The target, a thiamine-binding protein domain-containing protein from the TACK group, had this sequence: MVHAEISIYPMGTQSTSASFYIAKSIEAIRGLEGVRHEITPMGTLLEARTLGEIFEAADMMCEAVHNLGVGRVEVVLKVDSRRDKAQSMDDKMGSVKKHLGQDI

The starting binder, an antibody Fv, had this one: VH: EVQLVESGGGLVQPGGSLRLSCAASGFTDPHQPLHWVRQAPGKGLEWVASIRLLVQSTSYADSVKGRFTISADTSKNTAYLQMNSLRAEDTAVYYCARSGHYLDSDGFLVSFFKYWGQGTLVTVSS VL: DIQMTQSPSSLSASVGDRVTITCRASQSIYDYLAWYQQKPGKAPKLLIYSASNLQSGVPSRFSGSRSGTDFTLTISSLQPEDFATYYCQQLYTGRRPWTFGQGTKVEIK

The two are predicted to dock like this:
């Protein structure tokens, strides 16, 4: 399992508060498959099975801020990749029953 | 009721262009991803492209990168596939599909293609 | 890319038979596999999601299972409406493209 904390700092923005850009970055990964997130006072926690999924989420969050017209974004990403239990997380997850998805 | 309706298929010469449309109705969440899947005559299914509508995030199969562009107009609930530099091997029925969202055993979202249109035929003939 | 090897390519069966179709993934996809049914001239229809979960409105004679990278679709008692082509698809989000198996055509014996 891979855990990360991401902090996004939009640079040179007008009177719009940073919270607007941060909210849009989180919205960009809402419904993203294979990545779970939680907002904290200091940033956003991310959880996924692979490093690649964490980096995809971070890229999408940063791109969402750029797409609002922000020319410069600073990102701090702290990543904890844990593979010392890889066999418990690999093909043997299948004993747990799946939940039905939400059709919203 | 959820419906997807493709249009814009037809006969085109190699090197030509077509634009496919997928009109969606009955969906309550415009953030669910939309996909194009194709099936050549007598062949299996091949994923072509996907878009996450909220952020306009796109992905493409290697066979179509640089030639095809997926886009969407969320105000019209319509997705598009612009197909350029068409080749004979692009001849297929093109399906529009849309994900349903489910939770796996660890609580991660997983998508699979729950909703399908009836397809539109593209024929690329020299 | 993740390859999905589906077998058999075709089979002949009678109404009432038990039918088994398999897909093998070239690497771990966990349970991110779907099964689809497709009839001639029609769009695919989702049967099974997350390897083993029955989609709403699908008859209980359909079931799915996983053992490692091997996935199985079973029809316990084949009905006349089940003569179709069946596809698996891997949907592991970190592993694009989301590839399909080549299909299994189920025909009347």
């Amino acid at each position: 399992m891979v855990h990360a904390e991401i902090s996004i700092y939009p640079m040179g923005t007008q009177s719009t508060s940073a919270s607007f850009y941060i909210a849009k970055s989180i919205e960009a990964i809402r419904g993203l498959e294979g990545v779970r997130h939680e907002i904290t006072p200091m940033g956003t926690l991310l959880e996924a099975r692979t490093l690649g999924e964490i980096f995809e989420a971070a890229d999408m969050m940063c791109e969402a801020v750029h797409n609002l017209g922000v020319g410069r974004v600073e990102v701090v990403l702290k990543v904890d990749s844990r593979r010392d239990k890889a066999q418990s997380m690999d093909d043997k997850m299948g004993s747990v029953k799946k939940h039905l998805g939400q059709d919203i | 009721e959820v419906q997807l309706v493709e249009s814009g298929g037809g006969l085109v010469q190699p090197g030509g262009s077509l634009r496919l449309s997928c009109a969606a109705s009955g969906f309550t969440d415009p953030h669910q991803p939309l996909h194009w899947v194709r099936q050549a005559p007598g062949k299996g299914l091949e994923w072509v492209a996907s878009i996450r509508l909220l952020v306009q995030s796109t992905s493409y199969a290697d066979s179509v990168k640089g030639r095809f562009t997926i886009s969407a107009d969320t105000s019209k609930n319509t997705a598009y596939l612009q197909m350029n530099s068409l080749r004979a091997e692009d001849t297929a029925v093109y399906y529009c599909a849309r994900s349903g969202h489910y939770l796996d055993s660890d609580g991660f979202l997983v998508s699979f293609f729950k909703y399908w249109g009836q397809g539109t035929l593209v024929t690329v003939s020299s | 890319d993740i390859q999905m090897t589906q077998s058999p390519s075709s089979l002949s069966a009678s109404v009432g038979d038990r039918v088994t179709i398999t897909c093998r993934a070239s690497q771990s996809i966990y349970d991110y596999l779907a099964w689809y049914q497709q009839k001639p001239g029609k769009a695919p229809k989702l049967l099974i999601y997350s390897a083993s979960n029955l989609q709403s409105g699908v008859p209980s004679r359909f079931s799915g299972s996983r053992s490692g990278t091997d996935f199985t679709l079973t029809i316990s008692s084949l009905q006349p409406e089940d003569f179709a082509t069946y596809y698996c698809q891997q949907l592991y989000t970190g592993r694009r493209p989301w590839t399909f198996g080549q299909g299994t055509k189920v025909e009347i014996k």

The site centred on the target's G31–V35 loop, flanked by a helix carrying E27 and A28, strand residues M1, R36, E47 and A48 with R49 just beyond, and an acidic helical stretch from E53 to N67. Antibody residues are marked HC (heavy chain) or LC (light chain) and numbered sequentially along each chain; unmarked residues belong to the target. Every structure and binding outcome here came from prediction, and none was measured.

At the outset, CDR-H3 laid HC F108 against M1, G34–R36 and E47–R49, while HC D104 and HC D106 formed salt bridges with R49. HC R52 paired with E33, LC R96 with E56, and HC K114 with the outlying D103. Each trial altered the best design so far, called the baseline.

Trial 1 combined HC Y102I with LC Y30M, and predicted binding was essentially unchanged. The HC tyrosine had only grazed Q102, and isoleucine found no lasting partner. In CDR-L1, methionine rested against R49 as tyrosine had, suggesting that this contact did not require a ring. The pose shifted and the HC K114 bridge to D103 disappeared. Neither swap was kept.

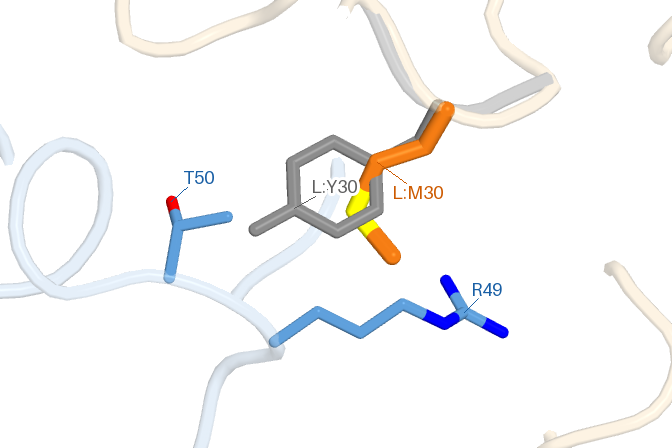
LC Y30M near R49 and T50, with the earlier binder overlaid on the new pose, the old side chain gray, the new one orange and target residues blue. These views use one predicted model apiece and draw its polar contacts as dashes; the text goes by what most predictions agree on, which may be fewer bonds.

In trial 2, HC V110S left predicted binding about level. Valine and serine alike only brushed E33 from CDR-H3. The antibody moved, gaining a hydrogen bond from HC H31 to R30 and losing the HC K114 bridge, and the baseline stood.

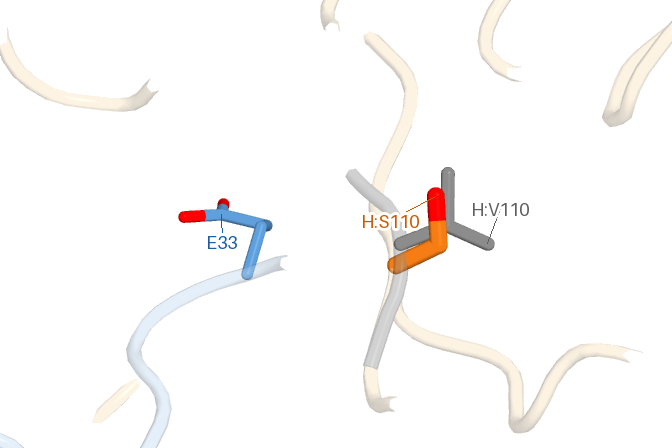
HC V110S beside target residue E33.

Trial 3 paired HC V55I and HC S57R in CDR-H2 and gave stronger predicted binding. Isoleucine retained valine's contact with A28 and also reached M60. Where serine had lacked a stable partner, arginine formed salt bridges with D59 and E63 and lay against M60. Its long aliphatic stem and charged tip plausibly suited a methionine bordered by carboxylates, although this trial could not apportion the gain. The pose shifted, again without the HC K114 bridge, and both swaps entered the baseline.

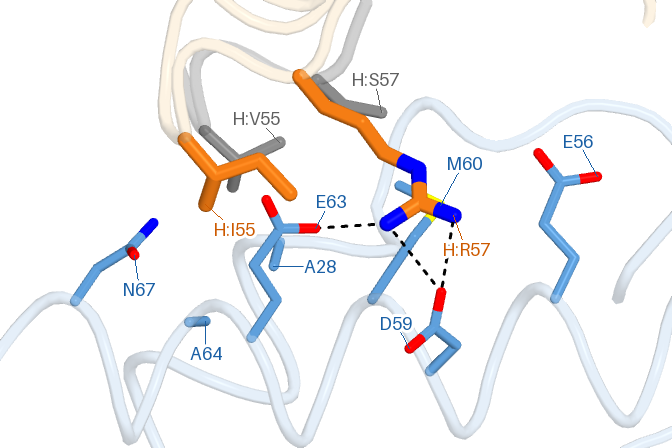
HC V55I and HC S57R with target residues including A28, D59, M60 and E63.

With HC G107P and HC F108Y, trial 4 made predicted binding far weaker. Glycine had skimmed R36, and phenylalanine had occupied the patch around M1, V35 and A48. The variant could not be placed reliably, so its contacts were unknown. Proline may have distorted CDR-H3, or the tyrosine hydroxyl may have been hard to accommodate. Both were discarded.

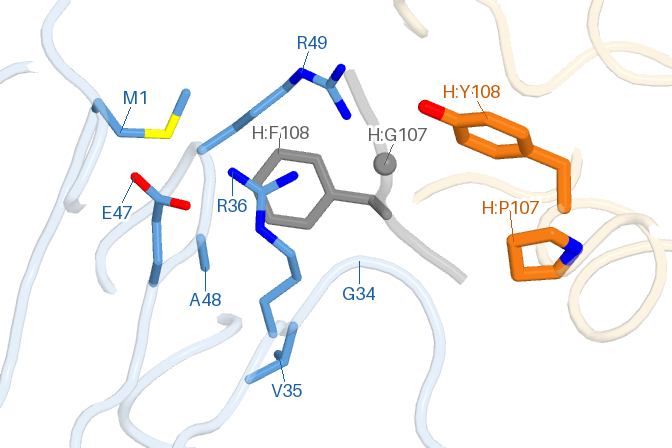
HC G107P and HC F108Y overlaid on the baseline pose, near M1, G34–R36 and E47–R49.

Trial 5 introduced HC P33R and LC Y92F, and predicted binding grew stronger. In CDR-H1, proline's marginal contact with E33 gave way to an arginine that packed and formed a salt bridge there. In CDR-L3, tyrosine had only skirted R49, T50 and E53, whereas phenylalanine settled against R49. Meanwhile HC R52 left E33 for the backbone of A28 and R30, and HC R57 added a bridge to E56, while HC S111 lost its hydrogen bond to E33 and HC L54 its contact with E27. The gain could have come from either swap or from this rearrangement. Both were carried forward.

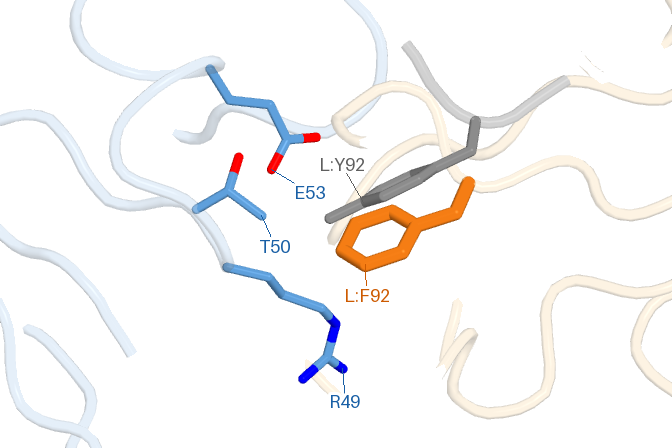
LC Y92F beside R49, T50 and E53.

The lone swap of trial 6, HC F108I, produced much weaker predicted binding and was dropped. Isoleucine still met M1, G34 and E47 but no longer covered V35, R36, A48 or R49. Backbone hydrogen bonds between HC D106 and R36 and between LC G94 and E53 also went, although LC T93 gained a bond to E53. A shorter, branched side chain apparently could not span the surface that the phenyl ring had covered, despite being hydrophobic too.

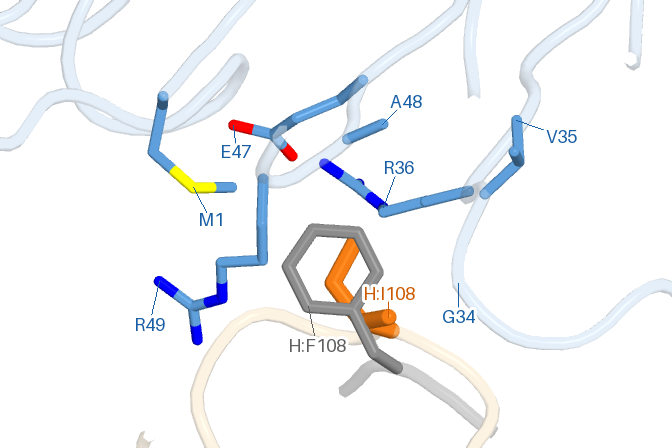
HC F108I among M1, G34–R36 and E47–R49.

Trial 7 reversed a charge in CDR-L3 with LC R96D, and predicted binding was weaker. Arginine had formed a salt bridge with E56, while aspartate held no persistent contact, as might be expected of a carboxylate facing an acidic helix. A restored hydrogen bond from HC S111 to E33 did not compensate, and the arginine stayed.

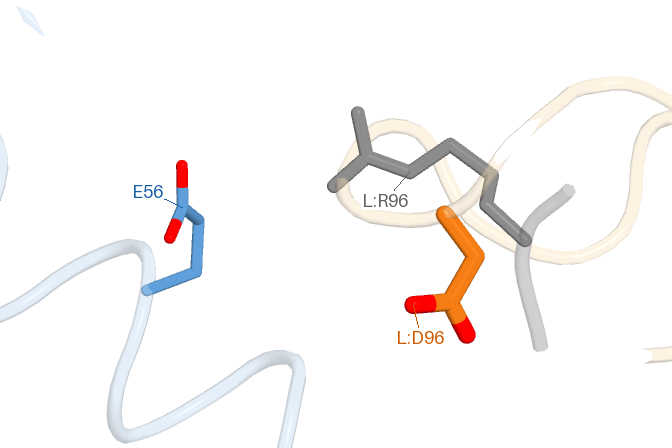
LC R96D and target residue E56.

HC D104F, in trial 8, weakened predicted binding sharply. The aspartate's salt bridge to R49 was exchanged for a glancing contact with K98, and the pose moved. HC Y102 now met H99, and HC S111 and LC T93 bonded to E33 and E53 respectively, while HC H101 came off E33. The charge pairing with R49 seemed to matter more than these additions, and the swap was rejected.

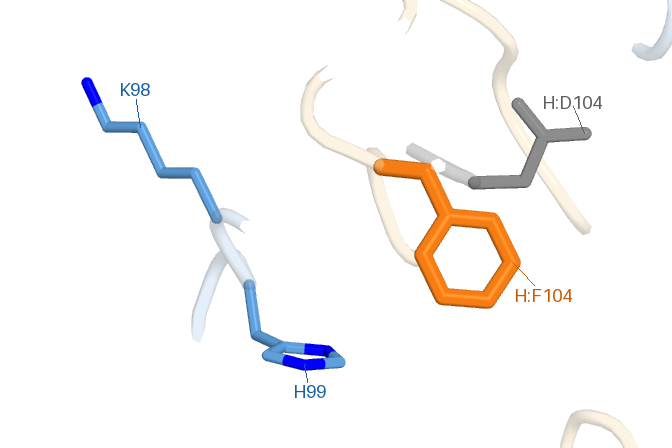
HC D104F near K98 and H99, with the earlier binder overlaid on the new pose.

Trial 9 tested HC R52Y alone, and predicted binding came out stronger. This CDR-H2 arginine had been touching L32 and hydrogen bonding to the backbone of A28 and R30. Tyrosine bonded to the backbone of A28 and G31 and packed against both, as well as M60. Since the arginine no longer had a salt bridge, a ring tipped with a hydroxyl probably made better use of the space. HC L54 regained E27, HC I55 reached E63 and HC S111 bonded to E33 again, while HC H101 lost its hold on E33 and LC G94 its bond to E53. The tyrosine joined the baseline.

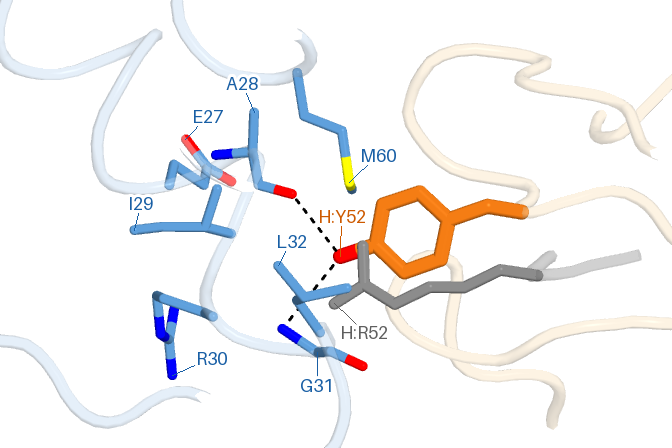
HC R52Y alongside E27–L32 and M60.

Trial 10, HC S99N with LC G94A, made no appreciable difference to predicted binding. Asparagine just reached E33, where serine had made no regular contact, and alanine leaned on E53, which glycine had only brushed. These small additions appeared to count for little, and neither was retained.

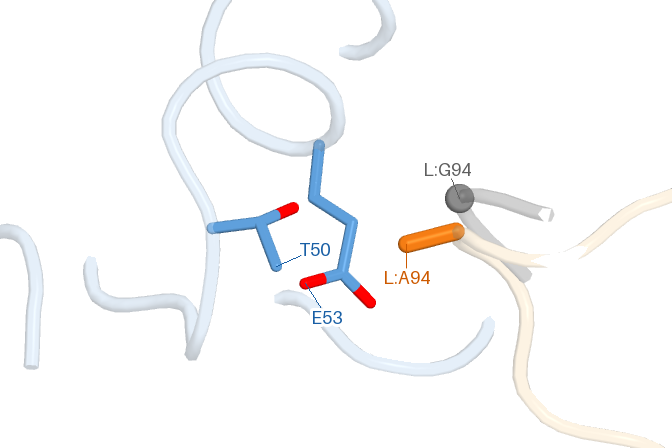
LC G94A next to T50 and E53.

HC S99N returned in trial 11 alongside HC L103I, and predicted binding again held about steady. Asparagine grazed E33 as before, and neither leucine nor isoleucine engaged the target. HC R33 lost its packing against E33 but kept the salt bridge. The baseline was left as it was.

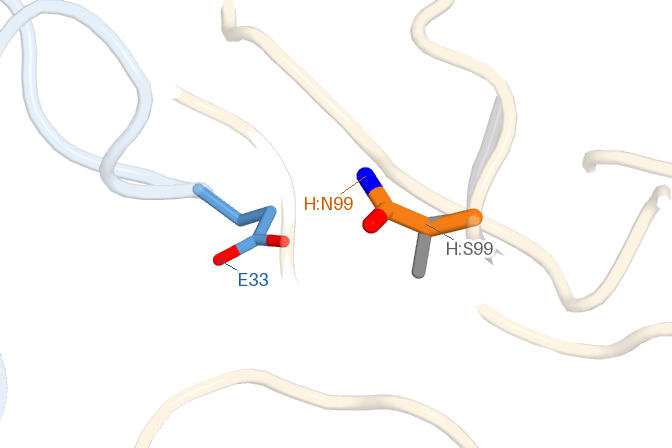
HC S99N near target residue E33.

Trial 12 undid an earlier swap with HC R57S, giving weaker predicted binding. Serine replaced neither the salt bridges to E56, D59 and E63 nor the packing against M60. New links from HC H31 to R30 and from HC R33 to E56 did not make up the loss. This reversal isolated a contribution from HC R57, which remained in place.

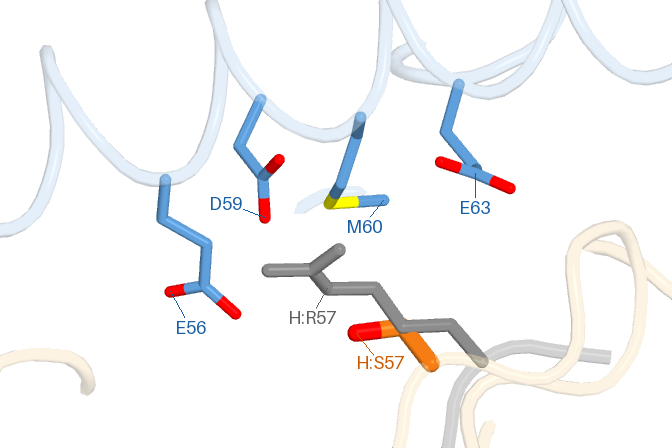
HC R57S facing E56, D59, M60 and E63.

In trial 13, HC S111K and LC G94K together weakened predicted binding and were set aside. The HC lysine still lay against E33 but traded serine's hydrogen bond to it for one to the G31 backbone. The LC lysine, like glycine, scarcely met E53, and HC H31 gained contact with G31. Neither added charge formed a salt bridge, though the contacts did not clearly explain the decline.

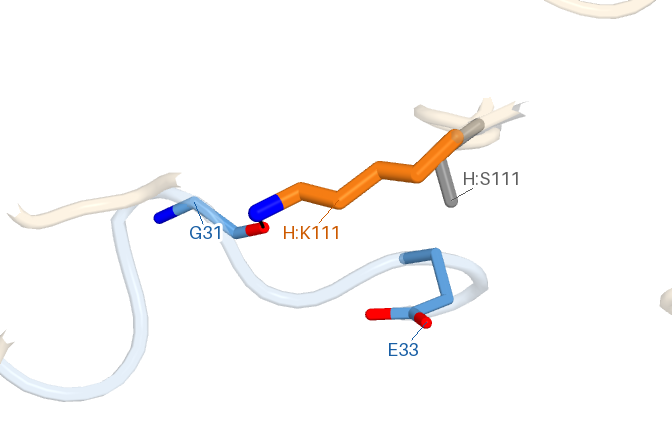
HC S111K with G31 and E33.

Trial 14 brought HC Y52Q and HC F108L, and predicted binding was far weaker. Glutamine kept the M60 contact but lost tyrosine's packing and hydrogen bonds at A28 and G31. Leucine covered much of the phenylalanine's patch but missed E47 and A48, while HC D106 picked up M1. The loss of either ring could have been responsible, and the baseline kept both.

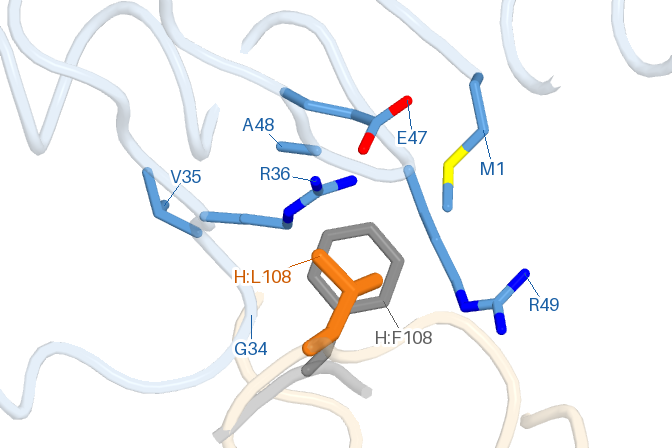
HC F108L with M1, G34–R36 and E47–R49.

HC R33S and HC L54M, the swaps of trial 15, led to weaker predicted binding. Serine gave up arginine's packing and salt bridge at E33, whereas methionine rested on E27 as leucine had. HC H31 gained a hydrogen bond to E27, and HC I55 touched A28. The missing bridge was the likelier cause, although the swaps were not tested separately. Neither was adopted.

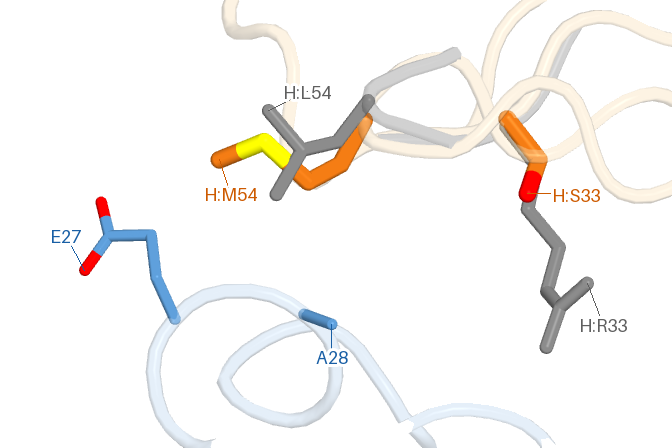
HC L54M and HC R33S with E27 and A28, the earlier binder overlaid on the new pose.

When trial 16 combined HC F108M with HC S111E, predicted binding became much weaker. No dependable pose emerged from which to read new contacts. Methionine lacked the flat face that phenylalanine had presented, and glutamate put a negative charge where serine had bonded to the acidic E33, but both explanations remained conjecture. The baseline was unchanged.

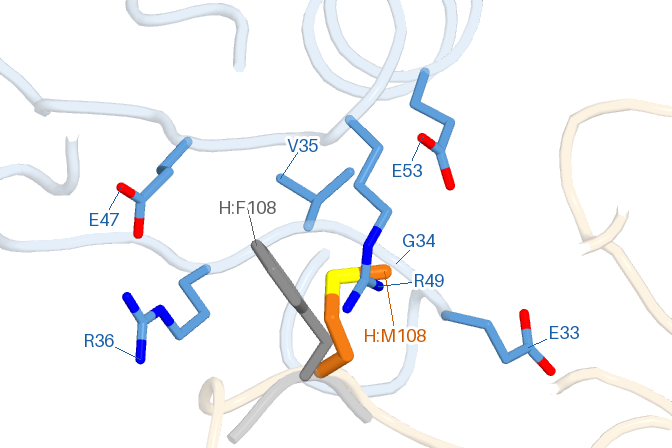
HC F108M overlaid on the baseline pose, with E33–R36, E47, R49 and E53.

Trial 17 joined HC R33H to HC F108R and greatly weakened predicted binding. Histidine only brushed G31 and E33, without arginine's salt bridge. HC R108 touched G34 and R36 and paired with E47, but it covered less than phenylalanine had and brought a positive charge close to R49. Although HC L109 gained contact with L32, R49 lost its bonds to HC D104, HC D106 and LC Y32, suggesting that repulsion had disturbed the surrounding network. Both swaps were discarded.

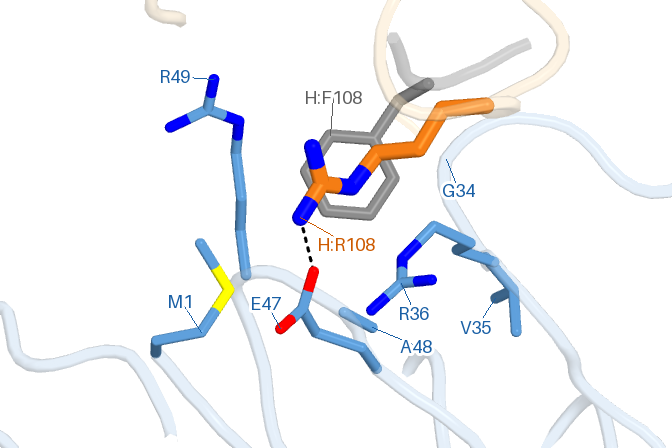
HC F108R amid M1, G34–R36 and E47–R49.

The best design overall was the baseline set in trial 9, carrying HC P33R, HC R52Y, HC V55I, HC S57R and LC Y92F. Its interface was modelled with confidence, and its predicted binding was far stronger than that of the starting antibody.

Its sequence was: VH: EVQLVESGGGLVQPGGSLRLSCAASGFTDPHQRLHWVRQAPGKGLEWVASIYLLIQRTSYADSVKGRFTISADTSKNTAYLQMNSLRAEDTAVYYCARSGHYLDSDGFLVSFFKYWGQGTLVTVSS VL: DIQMTQSPSSLSASVGDRVTITCRASQSIYDYLAWYQQKPGKAPKLLIYSASNLQSGVPSRFSGSRSGTDFTLTISSLQPEDFATYYCQQLFTGRRPWTFGQGTKVEIK

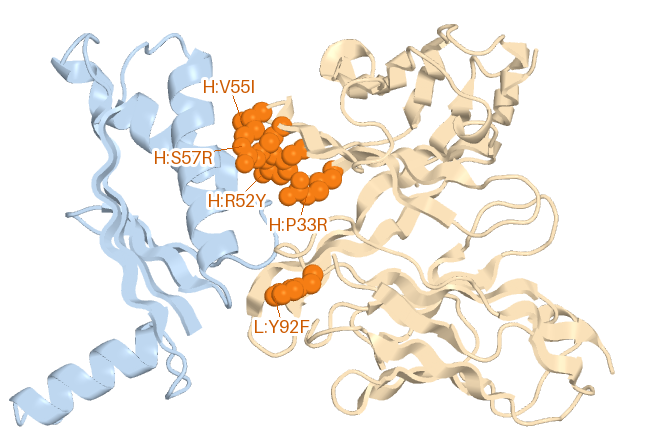
The whole final complex, with the target pale blue, the binder pale orange and the side chains that differ from the start as orange spheres.

For this target, the predictions favored phenylalanine at HC 108, spread across M1, G34–R36 and E47–R49, with aspartates at HC 104 and HC 106 pairing with R49. Toward the acidic residues they favored arginines within bridging reach: HC R33 for E33, HC R57 for E56, D59 and E63, and LC R96 for E56. At HC 52 they preferred tyrosine, which joined backbone hydrogen bonding at A28 and G31 to packing against M60. Nonpolar HC I55, on M60, E63 and A64, and LC F92, finally on T50, accompanied gains but were never tested alone. HC S111 supplied a small hydrogen-bonding partner for E33.

The predictions disfavored every variant that replaced HC F108, though only isoleucine was tried in isolation. They also argued against removing the salt bridges of HC D104, HC R57 or LC R96, and against designs that placed positive charge beside R49 or added lysines that found no charge partner. Charge appeared to help where it made a specific pair, and bulk where it matched the surface beneath it.